# Shaping a minibinder against a phosphoribosyl-ATP pyrophosphohydrolase

The target is a phosphoribosyl-ATP pyrophosphohydrolase, or possibly one domain of it, from unclassified Caudoviricetes: MINQDDIEAMRPRMPHEKVADFIVAFKGSLDPRLWISLIDEELAEYRAETFGTHNHLKELCDLLYVSTGLSLTVPEHIGMLMRDDEREKSLKQQGQVSRALEEGLQYYGEDVFMEAFARVHDSNMSKLDSNGNPILREDGKVMKGPNYKKPDLTDLLEKAA

The starting design is a 63-residue minibinder: MKKFEDLSPEEKEERVKEIVDTLSELAKNLSYSEYSKLIRAAIDYFIIDEDGDIEEFVKFYKS

The predicted pose of the binder on its target:
């Protein structure tokens, strides 16, 4: 007999579920200012990639990944902690992320993007060292460890074609 | 009214789980395109509304 837990285990996990696992496993920062900074870094990397390539698809997945991370940190009181210039920066940044995701999801398609996002998530989870410990930059950004495996998305663009 | 930054590691994990559960209810059956719009709406809501909380966001979003 299928119960509610079995039904939920059968459905694909959404980005916030994966990103939450990452935050918990890596004892990641819950400071929304870090996540806003990470989005700026990913926007720069995204803009550096040629649209329609597997590197561009990877950076688009990174954008959703870090924006999802911000969404897990902003509930309760974030506006009370932000200066007006920080708030305006975040709202503008979200417009830029939204435009990138709209264009990319239209181009690559939902199924290709879902699989790419899953592979990027697995890659991010490989940043733990062999003892299950994260390597953190001073601001709390998770760094690549010795067991890190870069995601391979090249076959996904052949399917989309 | 315990502030989020004053939570123990265990309390932070519990709070993240509550946020995940709430987003999962809103995200049910969404495409990734629709999901990205939900995430933007959540971020914008909490950045603009200094007194907002997750239950008030849910009511706002469903209205």
């Amino acid at each position: 007999m299928i119960n509610q837990d079995d039904i939920e285990a059968m459905r694909p996990r959404m980005p916030h579920e994966k990103v939450a696992d990452f935050i918990v496993a890596f004892k990641g920062s819950l400071d929304p200012r870090l996540w806003i900074s990470l989005i700026d870094e990913e926007l720069a990397e995204y803009r550096a990639e040629t649209f329609g390539t597997h590197n561009h698809l990877k950076e688009l997945c990174d954008l959703l990944y870090v924006s999802t991370g911000l969404s897990l940190t902003v509930p309760e009181h974030i506006g009370m902690l932000m200066r007006d210039d920080e708030r305006e920066k975040s709202l503008k940044q979200q417009g830029q992320v939204s435009r990138a995701l709209e264009e990319g999801l239209q181009y690559y398609g939902e199924d290709v993007f879902m699989e790419a996002f899953a592979r990027v998530h697995d890659s991010n989870m490989s940043k733990l060292d062999s003892n299950g410990n994260p390597i953190l930059r001073e601001d709390g950004k998770v760094m690549k460890g010795p067991n890190y495996k870069k995601p391979d998305l090249t076959d996904l663009l052949e399917k989309a074609a | 009214m315990k502030k989020f930054e004053d939570l123990s590691p265990e309390e932070k994990e519990e709070r993240v789980k509550e946020i995940v559960d709430t987003l999962s209810e809103l995200a049910k059956n969404l495409s990734y395109s629709e999901y990205s719009k939900l995430i933007r709406a959540a971020i914008d809501y909490f950045i603009i509304d200094e007194d907002g909380d997750i239950e008030e966001f849910v009511k706002f979003y469903k209205s």

The site is mostly helical. Binder helix 1 lies by target H16, A20, V24 and L30, while helix 2 runs from target M14 and F113 past S71 to R87 and L91. All structures and outcomes here are computed predictions about this interface, not measurements.

Each mutant carries swaps in the binder and is compared with the parent, the best design up to that point.

## 1. V20T, Y35I

Problem: V20 touches target H16. Y35, in helix 2, meets target M14, P15, H16 and L64, hydrogen-bonding to T68 and the H16 backbone. Do these swaps strengthen predicted binding?

Solution: No; it matches the parent, which stays. I35 keeps only target M14 and P15, while T20 adds E17 and A20. Gains may offset the lost hydrogen bonds.

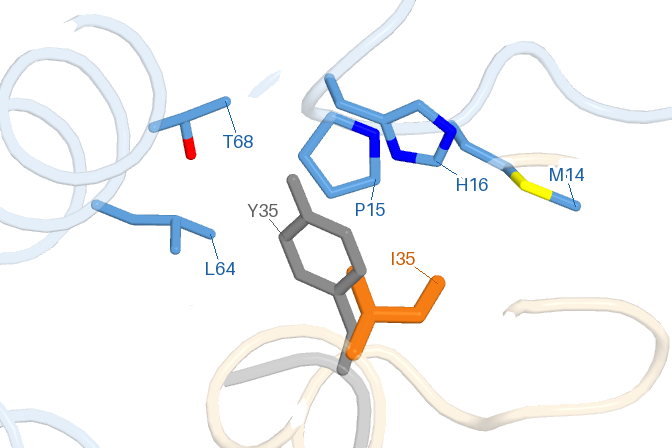
Y35I near target M14, H16 and T68, with the old side chain gray, the new orange and target residues blue. In every panel, a dashed line is a polar contact in that particular model; the text follows the consensus of the predictions, so the two can differ.

## 2. Y32Q, F46E

Problem: In helix 2, Y32 nestles among target M14, P15, L64, L105, F113, M114 and F117, and F46 rests on target V74 and P75. Are polar replacements harmful or helpful?

Solution: Very harmful in the model, which finds no reliable placement. Both patches probably want nonpolar partners.

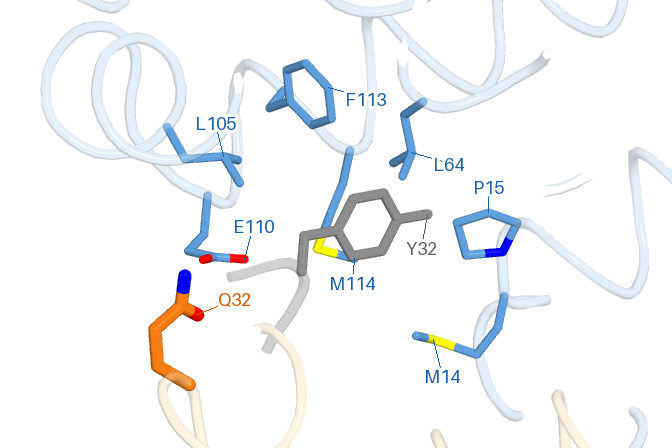
Y32Q, overlaid on the parent's pose, near target L64, F113 and M114.

## 3. F4W, I19V, E50P

Problem: Loop residue F4 touches target L30, and I19 meets target L72 and P75. Loop residue E50 lies against target G79 and forms a salt bridge with R87. Is this mutant a better predicted binder?

Solution: No, they are on par. W4 keeps its contact, V19 loses target P75 and P50 loses the salt bridge, which therefore seems dispensable.

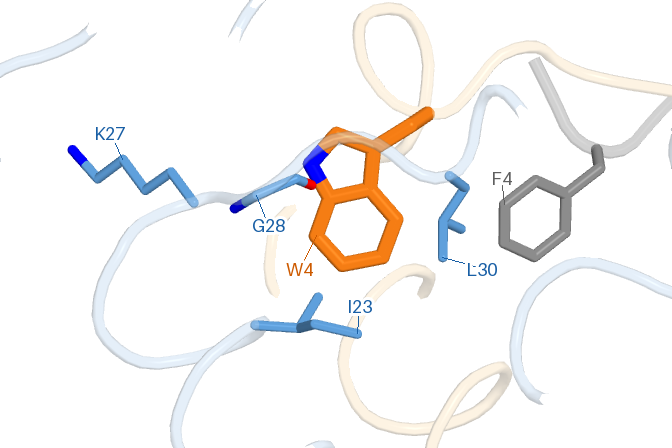
F4W near target K27 and L30, with the old binder overlaid on the new pose.

## 4. L23N, Y32W

Problem: L23, in helix 1, leans on target H16, and Y32 fills the hydrophobic pocket by target F113. Do these swaps tighten predicted binding?

Solution: No, it weakens sharply. N23 and W32 keep most contacts, but the pose shifts and binder S33 loses its backbone hydrogen bond to target E110. Tryptophan's bulk or asparagine's polarity could be responsible.

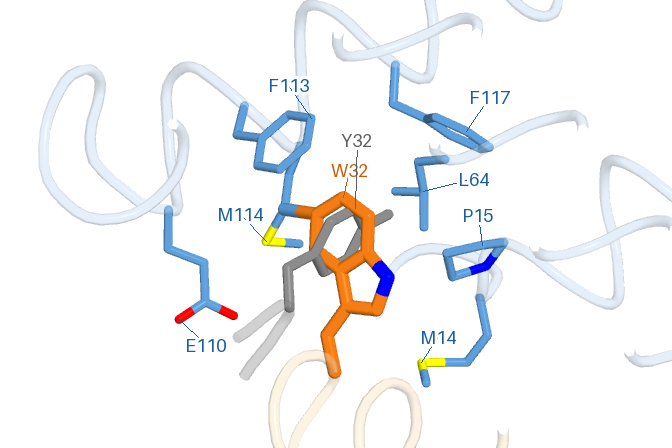
Y32W among target P15, L64, F113 and F117.

## 5. P9Y, L23I, E50P

Problem: P9, in helix 1, has no steady target contact. L23 touches target H16, and E50 pairs with target R87. Do these swaps harm or help?

Solution: They harm the predicted complex. Y9 gains target K27, G28 and L30, I23 keeps H16, and P50 meets M80. However, binder Y32 loses target M14 and F117, and F4 loses L30. New peripheral contacts may not repay a loosened pocket.

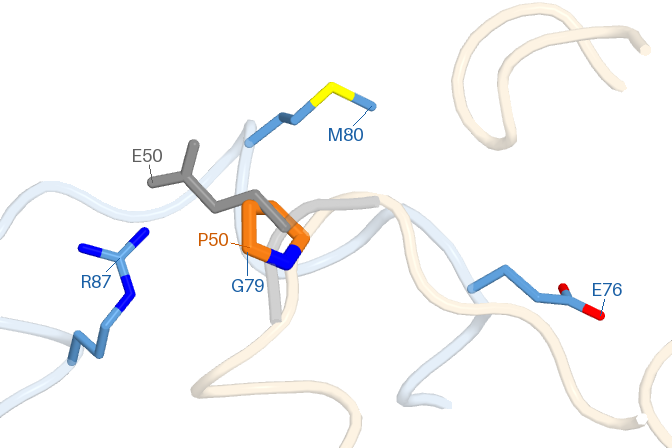
E50P near target G79, M80 and R87.

## 6. Y32I, I48Y, G52N

Problem: Y32 occupies its pocket, I48 touches target L91, and loop residue G52 grazes target E76. Is this version expected to bind better?

Solution: No, about equally. I32 retains target P15, L64, L105, F113, M114 and the backbone bond to E110. Y48 only brushes target R87, and N52 still skims E76. The pocket apparently accepts a nonpolar side chain without a ring.

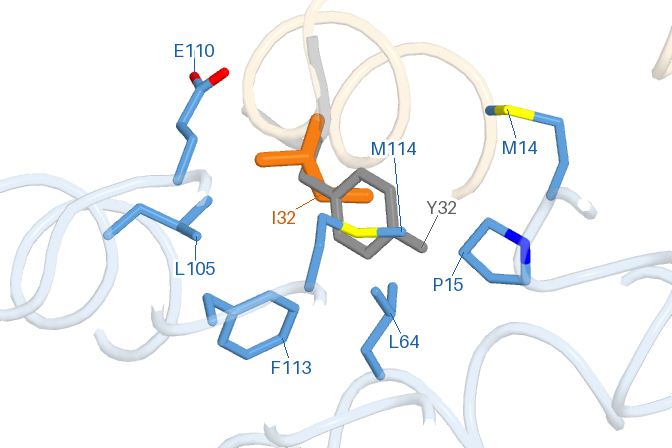
Y32I among target L64, L105, F113 and M114.

## 7. V20Q, F46M, I47Y

Problem: V20 meets target H16, and F46 covers target V74 and P75. I47, late in helix 2, contacts target R87, S90 and L91. Does predicted binding strengthen?

Solution: No, it falls steeply. Q20 gains contacts and Y47 hydrogen-bonds to target S90, but M46 makes only glancing contact and binder Y35 loses its bond to target T68. Lost ring packing at 46 is one plausible cause.

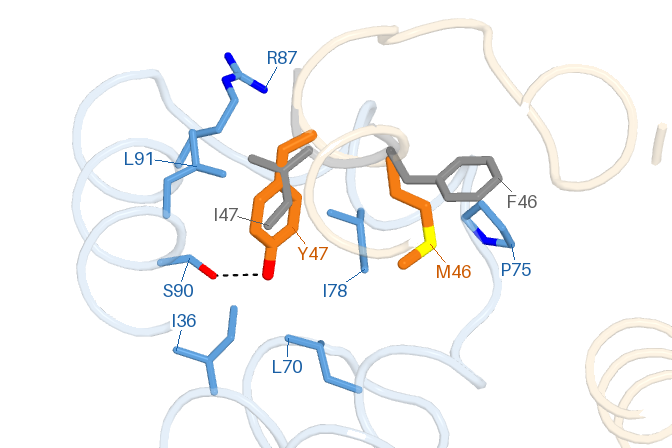
I47Y and F46M near target P75, I78, R87 and S90.

## 8. S24T, I39F

Problem: S24, in helix 1, hydrogen-bonds to target H16, and I39, in helix 2, touches target S71. Is extra bulk harmful or helpful?

Solution: Harmful, by prediction. T24 keeps the bond and adds target M14, while F39 adds H16. Binder Y32 loses target M14 and P15, and V20 loses H16, suggesting crowding.

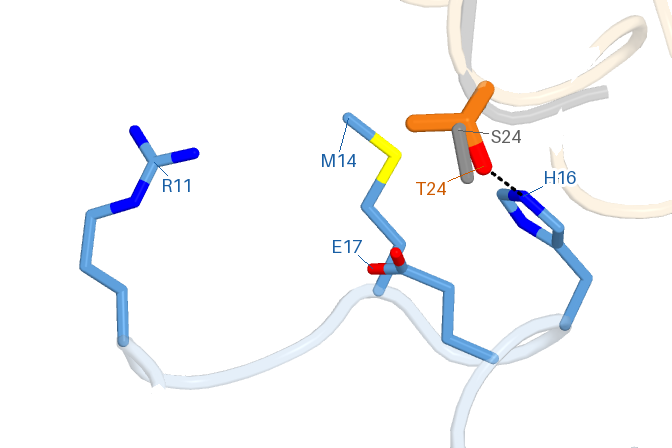
S24T near target M14, H16 and E17.

## 9. L23D, S33L, F46M

Problem: L23 touches target H16, S33 bonds through its backbone to target E110, and F46 covers target V74 and P75. Does this mutant outdo the parent?

Solution: No, it is a far poorer predicted binder, with no dependable pose. A charge at 23 and the missing ring at 46 are suspects, though no swap is isolated.

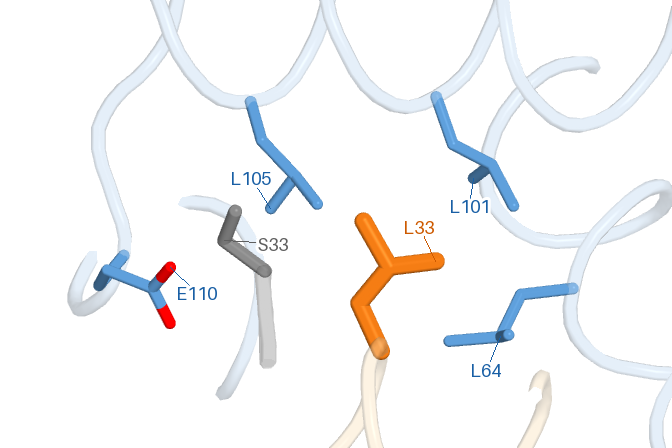
S33L, overlaid on the parent's pose, near target L101, L105 and E110.

## 10. Y35Q, K37Y

Problem: Y35 spans target M14, P15, H16, L64 and T68, while nearby K37 has no steady partner. Do these swaps bring stronger modelled binding?

Solution: No, much weaker; the complex cannot be placed with confidence. Since isoleucine was tolerated at 35, nonpolar packing may matter more there than hydrogen bonding.

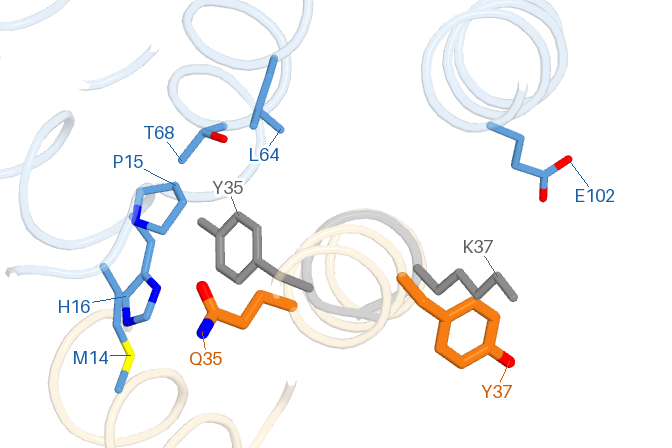
Y35Q and K37Y near target P15, H16, T68 and E102.

## 11. R15K, D51F

Problem: R15, in helix 1, forms a salt bridge with target E76. Loop residue D51 has no lasting contact. Harmful or helpful?

Solution: Neither; the prediction is roughly neutral. K15 and F51 both merely graze target E76, so this salt bridge also seems to contribute little.

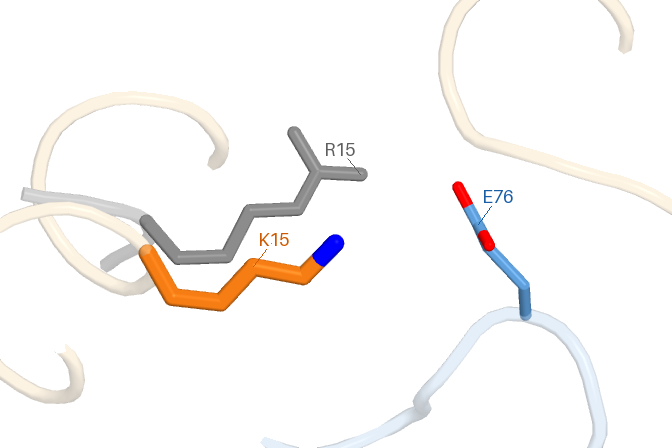
R15K beside target E76.

## 12. R40N, I43F

Problem: In mid helix 2, R40 lies along target Q94 and hydrogen-bonds to S98. I43 sits against target L70, S71 and Q94. Is this a better predicted binder?

Solution: No, a far poorer one, lacking a trustworthy pose. Asparagine may be too short to replace arginine, or phenylalanine too large for its slot.

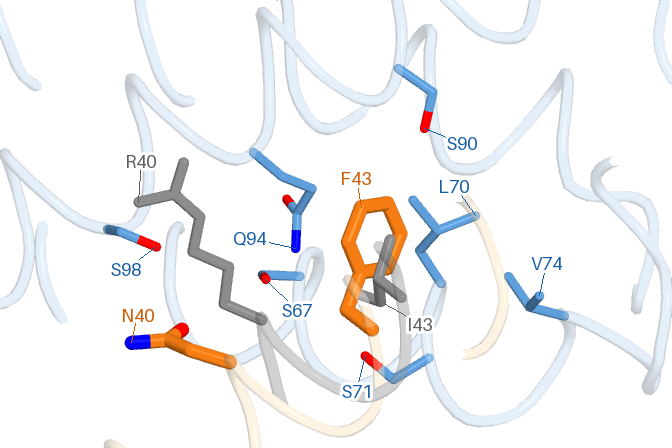
I43F and R40N near target L70, S71, Q94 and S98.

## 13. L23I, Y35N, I43V

Problem: L23 and Y35 both touch target H16, and I43 meets target L70, S71 and Q94. Does computed binding improve?

Solution: No, it drops greatly, and no convincing complex emerges. The smaller N35 and V43 could leave gaps, and I23 has already appeared in a weaker mutant.

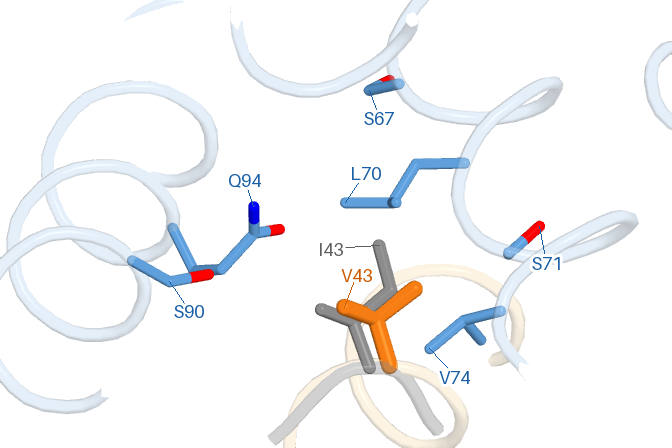
I43V near target L70, S71 and Q94.

## 14. L30G, I47R, I48W

Problem: The binder's loop residue L30 brushes target M14. I47 contacts target R87, S90 and L91, and I48 shares L91. Do these swaps hurt or help?

Solution: They hurt the prediction badly, leaving the pose unresolved. R47 might repel target R87, and glycine might loosen the loop before helix 2.

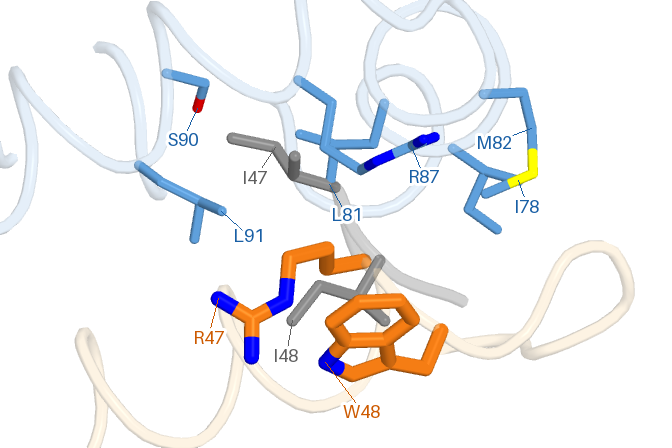
I47R and I48W near target R87, S90 and L91.

## 15. S33L, I43L, E50K

Problem: S33 bonds through its backbone to target E110, I43 meets target L70, S71 and Q94, and E50 pairs with target R87. Is this version the better binder?

Solution: Yes, by prediction, and it becomes the parent. L33 keeps the backbone bond and adds target E102 and L105. L43 keeps the same partners, and K50 puts a like charge beside target R87. Added hydrophobic contact at 33 is a plausible benefit, although the swaps are not separated and S33L did not rescue mutant 9.

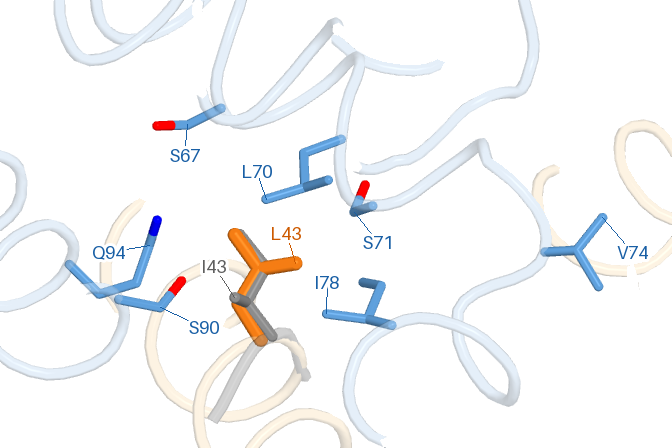
I43L near target L70, S71 and Q94.

## 16. G52A, D53T

Problem: In the loop before helix 3, G52 grazes target E76 and D53 rests against it. Do these swaps strengthen predicted binding?

Solution: Yes, and this mutant becomes the parent. A52 and T53 only skim target E76, binder K50 leaves target R87, and I54 loses a backbone bond to E76. The contacts do not clearly explain the gain, though relief of like-charge repulsion is possible.

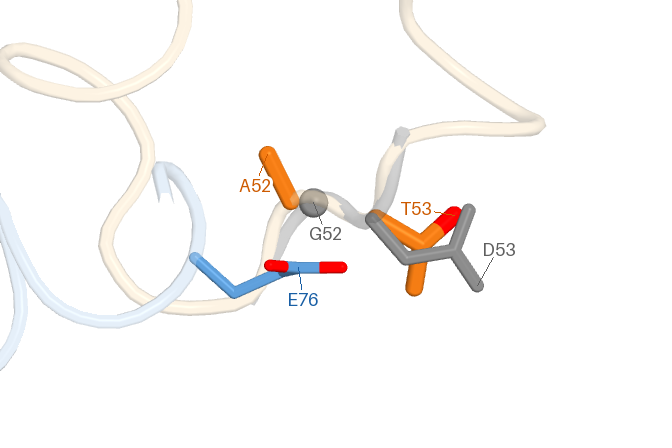
D53T and G52A beside target E76.

## 17. E13L, R15Y, Y32F

Problem: E13 touches target V24, and R15 meets target V74 and E76. Y32, in its pocket, now hydrogen-bonds to the target R13 backbone. Harmful or helpful?

Solution: Very harmful in the model, so the parent stays. L13 hardly reaches target V24, Y15 moves to H77, and F32 loses R13, M14, P15 and F117. Binder L33 loses its bond to target E110. As I32 was tolerated earlier, the missing hydroxyl alone may not explain this.

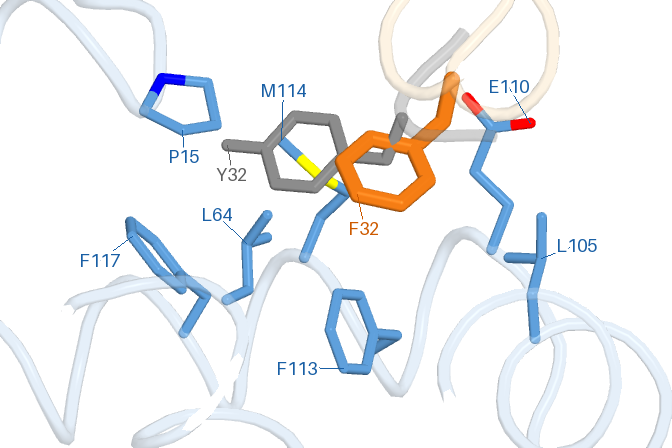
Y32F among target L64, L105, F113 and M114.

## What this target wants

The best design is mutant 16, carrying S33L, I43L, E50K, G52A and D53T, and its predicted binding is far better than the start's: MKKFEDLSPEEKEERVKEIVDTLSELAKNLSYLEYSKLIRAALDYFIIDKDATIEEFVKFYKS

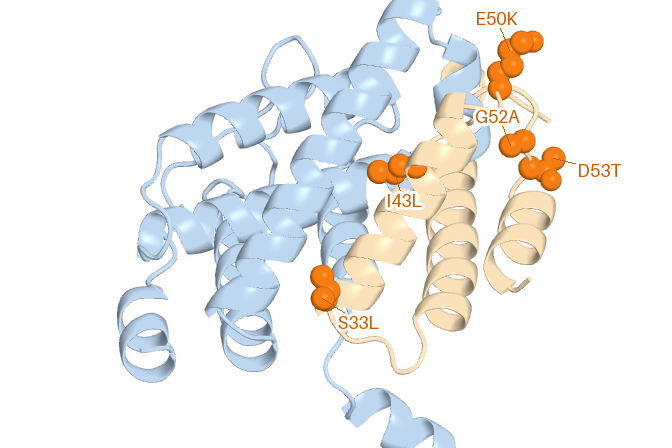
The final complex, with the target pale blue, the binder pale orange and changed side chains as orange spheres.

Because swaps came in groups, lessons about single positions are inferences. The predictions favor a largely nonpolar face on binder helix 2: tyrosine at 32 by target F113 and M114, leucine at 33 on L105, tyrosine at 35 by P15 and H16, leucine at 43 on L70, phenylalanine at 46 on P75, and isoleucine at 47 on L91. Isoleucine appears tolerable at 32 or 35. They also favor keeping binder L23 and R40, the backbone bonds to target E110, and small uncharged residues at 52 and 53.

They disfavor small polar or charged replacements at binder positions 23, 32, 35 and 46, and extra bulk at 39, 43 and 47. The salt bridges to target E76 and R87 look optional, and new contacts at the edge seem a poor trade for disturbed central packing.